User: The target is a bacterial methyltransferase type 11 domain-containing protein: MSSAAQHPNTEADTEAGQAVYSPWVLRVYDFWVLALSNRLAWRCSSPRILAHYDAHVGARHLDVGVGSGWFLDRARFPASPELWLLDLNANSLRFTAERVARYQPKSVRADVLAPVDLPAGHFESIALNYLMHCLPGGFESKGAAFAHLAPALAPAGVLFGSTILNVGVDHNLFGRKLVSVYNDKGIFGNASDGLEGLRAALERSFEIVDIEVVGTVALFSARQPKP

The starting nanobody is: QVQLQESGGGLVQPGGSLRLSCAASGFTFSEYLMSWVRQAPGEGREWVSVIFMLVDVAYYVDSVKGRFTIARDNVKNTLYLLMDSLKSDDTAVYYCAKLQMARYGDIYVYWGQGTQVTVSS

In silico complex, binder last:
């Protein structure tokens, strides 16, 4: 959306909204998400989520739902990685590719809720970090993301991630309000997201599933994709 | 229709004070991050301060920290910037901005018309 036309004689000139990926906007967003929301609402710190990322990331890596790239930029890869980025949002892909340009990532614009065209058995690790709570629908439907990604995972690879739960967790006052506002606006789609639904969705595609809940955040990993 | 209308700018001497206001309409004011952004002559836009939704927390660029205070009144749907100890470097057009997180991670910024602040002896 372009800037609003200026009309000095008869109209107030209010600039129309447009998607913005400037450094200052993303610093505000990172601070809101990483410093305030994670600590005060979800009660799972950014260092804890990063530690989960670092514990599972491999050298041939796919990051799904890249956001601003903050975690990816800080990830401790075991070697200089072959990095792929997958997101529906072209702006997120562009910004994150620039932020981690040192890895010369390959960008794939795709909806993970539909079949994706990825090389079979290729990735040592696939991350869905802070993604599933943003996807519409319950785990019985959006768990299809795991099934779509599983064929791209190497036999010894790991699919891992984090997501904000709403069912079966204790949100504080700030968290309850934020979940309500975000679901009302379509920013979140986690109204029915709970541990049992997440586990069931992962177990449909993987033999080994581990999930730890920290605050309201599920930190998960899955291995041994089912045929 | 998001509408943001700034006021309170003017000419002030170094060391002086101003209070900027931004009247907001067309959206549920309390549910959005709000910011002040400034643009000096011949420069790009520089963020000044942000105040978060749902909590009374604010963040400032280092050059204004301790001198500027951002506040919001969710009853009057008005954003404020109290500027003290003004310096010539603070001369700029000051814009009120609404930051809107959207589905799939896009961030939209809606701007007001701006109000001129001139710090000159």
């Amino acid at each position: 959306m372009s800037s609003a036309a200026q009309h000095p004689n008869t109209e107030a000139d209010t600039e129309a909204g447009q998607a913005v990926y400037s450094p200052w906007v993303l610093r505000v967003y990172d601070f809101w998400v990483l410093a305030l929301s994670n600590r005060l609402a979800w009660r799972c710190s950014s260092p804890r989520i990063l530690a989960h990322y670092d514990a599972h990331v491999g050298a041939r890596h796919l990051d799904v739902g890249v956001g601003s790239g903050w975690f990816l930029d800080r990830a401790r890869f075991p070697a200089s990685p072959e990095l792929w980025l997958l997101d529906l949002n072209a702006n997120s892909l562009r910004f994150t590719a620039e932020r981690v340009a040192r890895y010369q990532p390959k960008s794939v614009r795709a909806d993970v809720l539909a079949p994706v065209d990825l090389p079979a058995g290729h990735f040592e690790s696939i991350a869905l970090n802070y993604l599933m709570h943003c996807l519409p629908g319950g785990f019985e439907s959006k768990g299809a993301a795991f099934a779509h990604l599983a064929p791209a995972l190497a036999p010894a690879g790991v699919l891992f991630g984090s997501t904000i739960l709403n069912v079966g967790v204790d949100h504080n006052l700030f968290g309850r309000k934020l979940v309500s506002v975000y679901n009302d606006k379509g920013i979140f789609g986690n109204a029915s997201d709970g541990l049992e639904g997440l586990r069931a969705a992962l177990e449909r595609s993987f033999e080994i599933v581990d999930i730890e809940v920290v605050g309201t955040v599920a930190l998960f990993s899955a291995r041994q994709p089912k045929p | 229709q998001v509408q943001l209308q700034e006021s309170g700018g003017g000419l002030v001497q170094p060391g002086g004070s101003l209070r900027l206001s931004c009247a907001a309409s067309g959206f549920t004011f309390s549910e959005y991050l709000m910011s002040w952004v400034r643009q000096a002559p011949g420069e790009g836009r520089e963020w000044v301060s942000v105040i978060f939704m749902l909590v009374d927390v604010a963040y400032y660029v280092d050059s204004v920290k301790g001198r500027f205070t951002i506040a919001r009144d969710n009853v009057k749907n008005t954003l404020y910037l109290l500027m003290d100890s003004l310096k010539s470097d603070d001369t700029a057009v000051y814009y009120c901005a609404k930051l809107q997180m959207a589905r799939y991670g896009d961030i939209y910024v809606y701007w007001g018309q701006g109000t001129q602040v001139t710090v000159s002896s």

Where do they meet?

Model: Numbering each chain sequentially, the binder's CDR2 covers hydrophobic target helices around W32 and F174, CDR1 meets target K185, and CDR3 follows target loop G17 to V20. All structures and outcomes here are computed, not measured.

User: Binder L33 grazes target V28 and W32, while binder L54 contacts target F174, K177 and L178. Is this binder improved by L33F/L54F?

Model: It appears so in the predictions, making this the running best. F33 rests against target W32, and F54 adds target V181. Larger rings probably fill these hydrophobic patches better, though neither mutation is isolated.

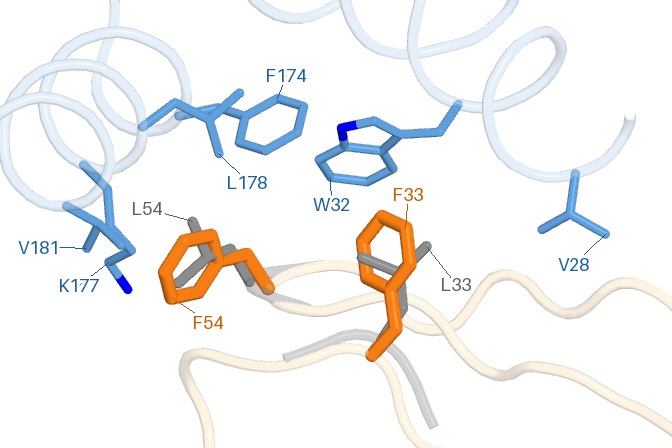
L33F/L54F near target W32, F174 and V181, with old side chains gray, new ones orange and target residues blue. Each close-up shows one of several predicted models, with close polar atoms joined by dashes; a bond that most other predictions lack is treated as absent in the text.

User: Binder F54 covers that patch, and binder R103 hydrogen-bonds to the target backbone at C134 and G186. Compared with the running best, does F54D/R103Y improve binding?

Model: No, predicted binding declines sharply, and no reliable pose emerges. Burying a charge and removing arginine's hydrogen bonds could both contribute.

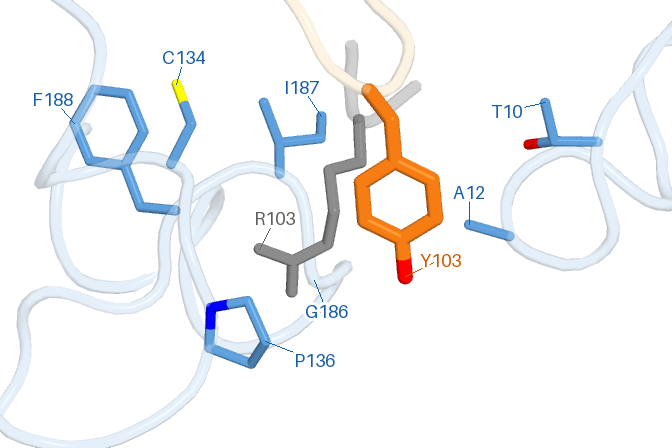
R103Y near target C134, P136 and G186.

User: Binder Y108 lies against target Q18 and A19, and binder V109 against target V20. Is Y108K/V109T neutral?

Model: No, it's predicted to be detrimental. K108 keeps only target Q18, and T109 pairs with that residue's backbone but leaves target V20. Reduced nonpolar packing is a plausible cause.

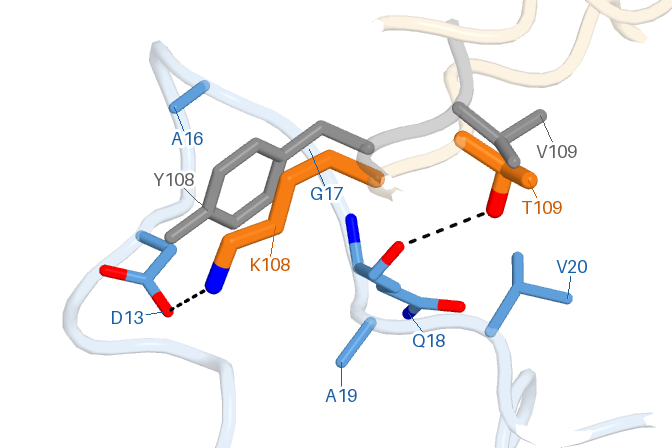
Y108K/V109T near target Q18, A19 and V20.

User: Binder A102 brushes target I187; binder I107 contacts target V25 and Y29 and pairs with target V20's backbone. Does A102M/I107E hold on more tightly?

Model: Seemingly not; its modelled grip stays similar, so it isn't kept. E107 retains the backbone bond but loses the packing, while M102's backbone bonds to target Y29. Gains may offset losses.

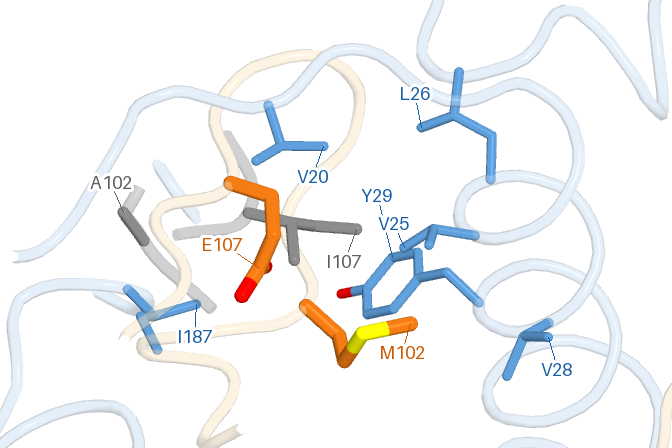
A102M/I107E near target V20, V25 and Y29.

User: Binder M53 touches target W32 and Y182, and binder V109 touches target V20. Is M53P/V109L harmful or helpful?

Model: Very harmful, the predictions suggest. L109 still meets target V20, but P53 loses target Y182, and binder F52 loses target V28. Proline may distort CDR2.

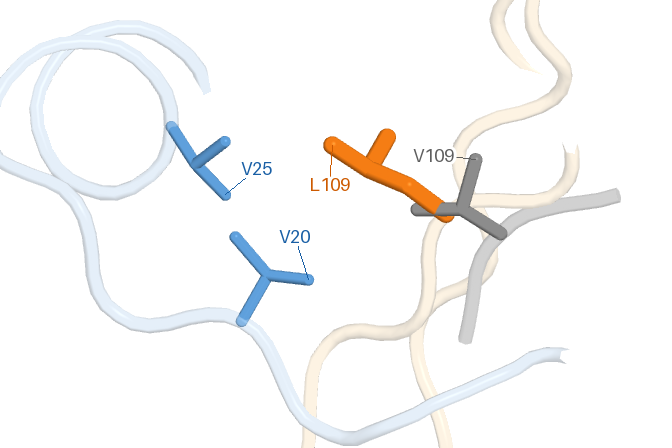
V109L near target V20 and V25.

User: Binder Y108 and V109 line target Q18 to V20. Is the binder improved by Y108K/V109L?

Model: It appears not; predicted binding worsens. Neither new residue keeps a stable contact. Both mutants containing Y108K suffer, suggesting lysine replaces the ring poorly.

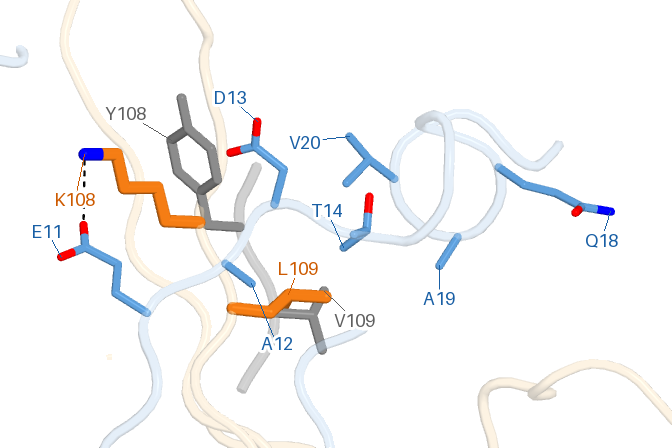
Y108K/V109L near target Q18, A19 and V20.

User: Binder F33 rests on target W32, and binder L99 skims target V25. Does F33M/L99D bind better than the running best?

Model: No, computed binding declines. M33 reaches target Y29 and W32, while D99 only grazes that tyrosine. The contacts don't explain the decline, though partly burying aspartate could.

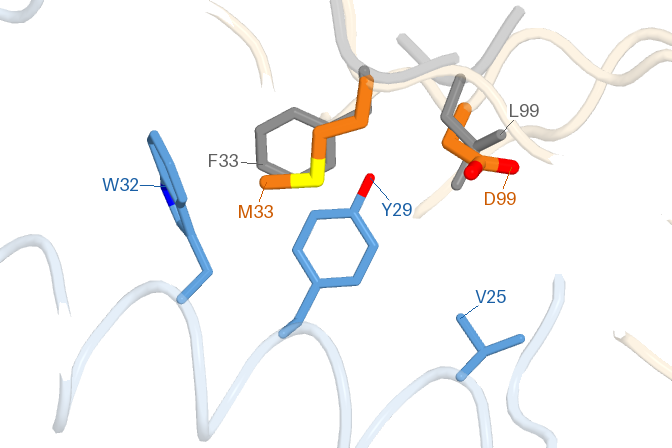
F33M/L99D near target V25, Y29 and W32.

User: Binder Y32 leans on target K185, and binder M101 on target Y29, Y182 and I187. Is Y32D/M101Y a neutral change?

Model: No, it's predicted to be strongly detrimental. D32 forms a salt bridge with target K185 and Y101 keeps methionine's partners, but the pose shifts and binder M53 loses target W32. Tyrosine's bulk may force the shift.

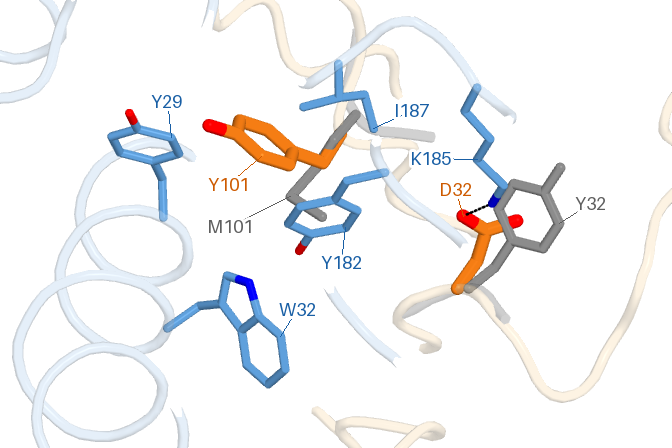
Y32D/M101Y near target Y29, Y182 and K185.

User: Binder K98 and Q100 make no lasting target contact. Does K98R/Q100T hold on more tightly?

Model: Seemingly yes, as modelled, and it becomes the running best. R98 hydrogen-bonds to target E15's backbone, and T100 brushes target Y29. Arginine's longer reach may help anchor CDR3, though either mutation could contribute.

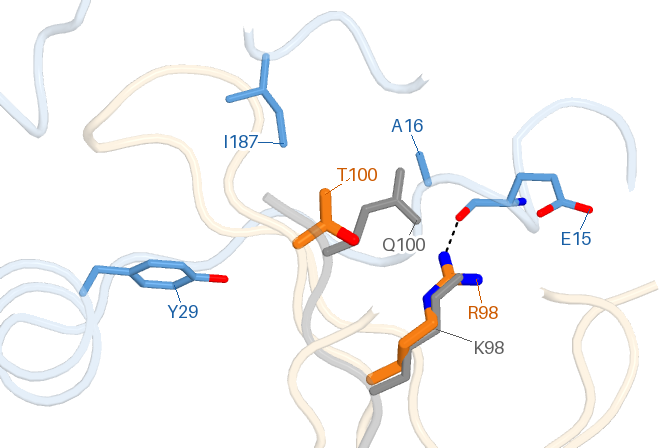
K98R/Q100T near target E15, A16 and Y29.

User: Binder Y32 contacts target K185, and binder Y59 contacts target W24, V28 and F31. Is Y32F/Y59I harmful or helpful?

Model: Neither, according to the predictions, so the running best stands. Both replacements keep those partners, suggesting the hydroxyls are dispensable.

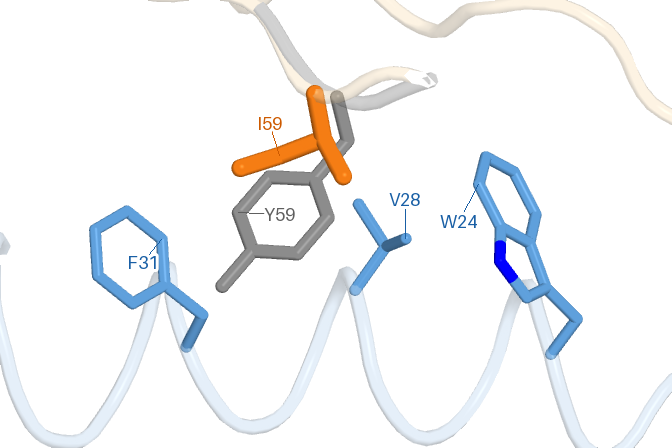
Y59I near target W24, V28 and F31.

User: Binder V57 meets target L36, near binder Y59's patch. Is the binder improved by V57A/Y59I?

Model: It appears not; predicted binding hardly changes, and neither mutation is kept. I59 preserves the packing, while A57 loses target L36, apparently a minor contact.

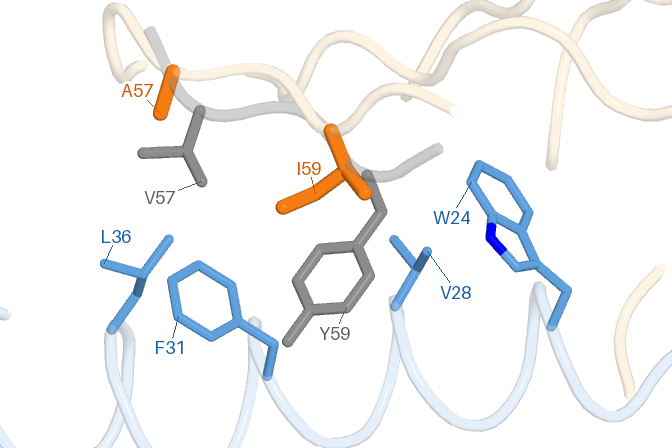
V57A/Y59I near target W24, F31 and L36.

User: Binder F52 nestles among target V28, F31, W32 and L36; binder Y108 now touches target A16 and A19. Does F52G/Y108T improve on the running best?

Model: No, predicted binding declines steeply. G52 scarcely reaches target W32, and T108 sits against target G17. Losing phenylalanine probably leaves a hydrophobic cavity, though losing tyrosine may also matter.

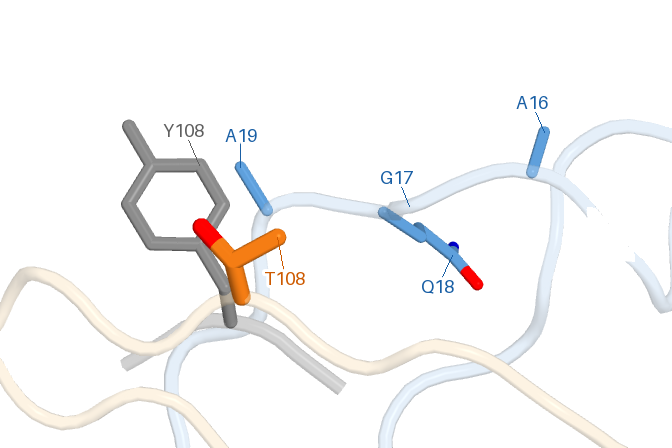
Y108T near target A16, G17 and A19.

User: Binder V57 touches target L36, and binder M101 now touches target L26 and Y29. Is V57A/M101Q neutral?

Model: No, it's predicted to be beneficial and becomes the running best. A57 grazes target L36, Q101 keeps target Y29, and binder I107 regains that tyrosine. Since V57A/Y59I is neutral, glutamine is the likelier contributor, perhaps suiting a partly polar setting.

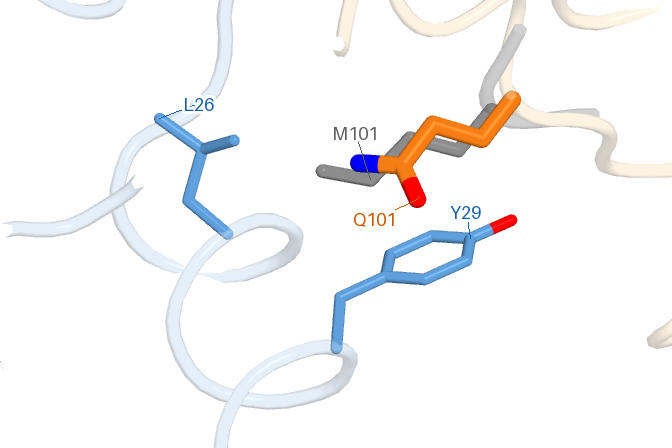
M101Q near target L26 and Y29.

User: Binder I107 contacts target V25, L26 and Y29, and binder Y108 covers target A16, G17 and A19. Does I107M/Y108V grip more tightly?

Model: Seemingly not; its modelled grip loosens. M107 keeps the backbone bond to target V20 but loses target L26, and V108 meets target Q18 and A19. The new shapes may fit less snugly.

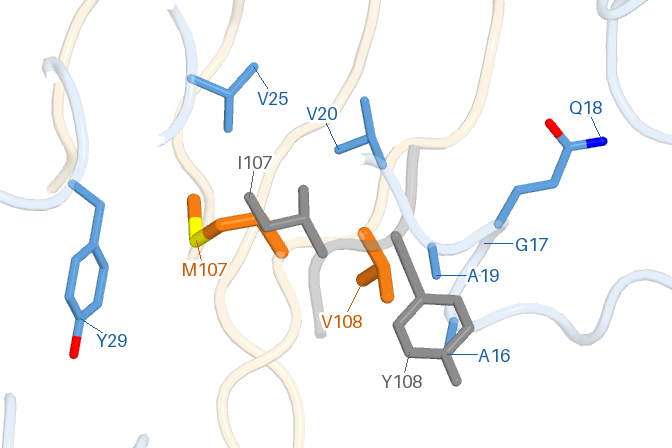
I107M/Y108V near target A19, V20 and Y29.

User: Binder F33 sits against target Y29 and W32, and binder L99 skims target V25 and Y29. Is F33R/L99D harmful or helpful?

Model: Severely harmful, by prediction, with no dependable pose to inspect. Charges probably suit this hydrophobic face poorly.

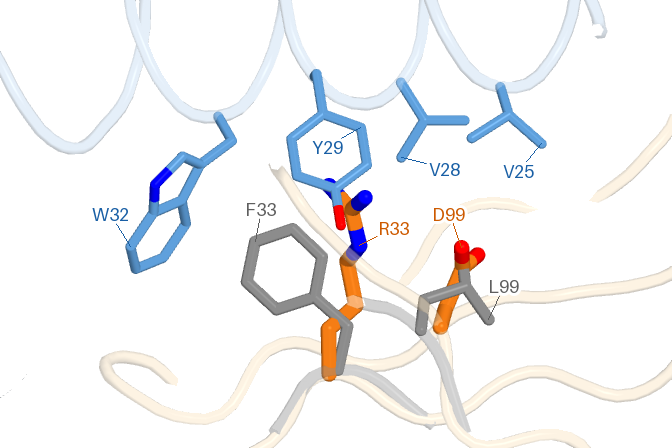
F33R/L99D laid onto the earlier design's pose, near target V25, Y29 and W32.

User: Which design is best overall, and what does this target want?

Model: The best carries L33F/L54F/V57A/K98R/Q100T/M101Q and is predicted to bind far better than the start, with a confidently modelled interface: QVQLQESGGGLVQPGGSLRLSCAASGFTFSEYFMSWVRQAPGEGREWVSVIFMFVDAAYYVDSVKGRFTIARDNVKNTLYLLMDSLKSDDTAVYYCARLTQARYGDIYVYWGQGTQVTVSS

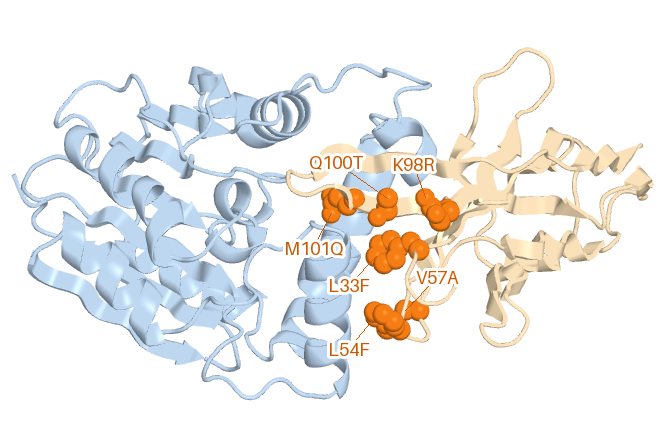
The final complex, with the target pale blue, the binder pale orange and mutated side chains as orange spheres.

The predictions favor aromatic rings at binder positions 33, 52 and 54, plus methionine at 53, against the hydrophobic target helices. In CDR3, they favor arginines at 98 and 103 bonding to target backbone, glutamine at 101, and binder I107, Y108 and V109 packing along the target loop, with 107 and 109 pairing backbones with it. Binder positions 32, 57 and 59 tolerate the nonpolar replacements tried.

Because mutations come in pairs, individual preferences are inferences. The predictions argue against charges at binder positions 33, 54 and 99, glycine at 52, proline at 53, tyrosine at 101 alongside aspartate at 32, and losing the ring at 108.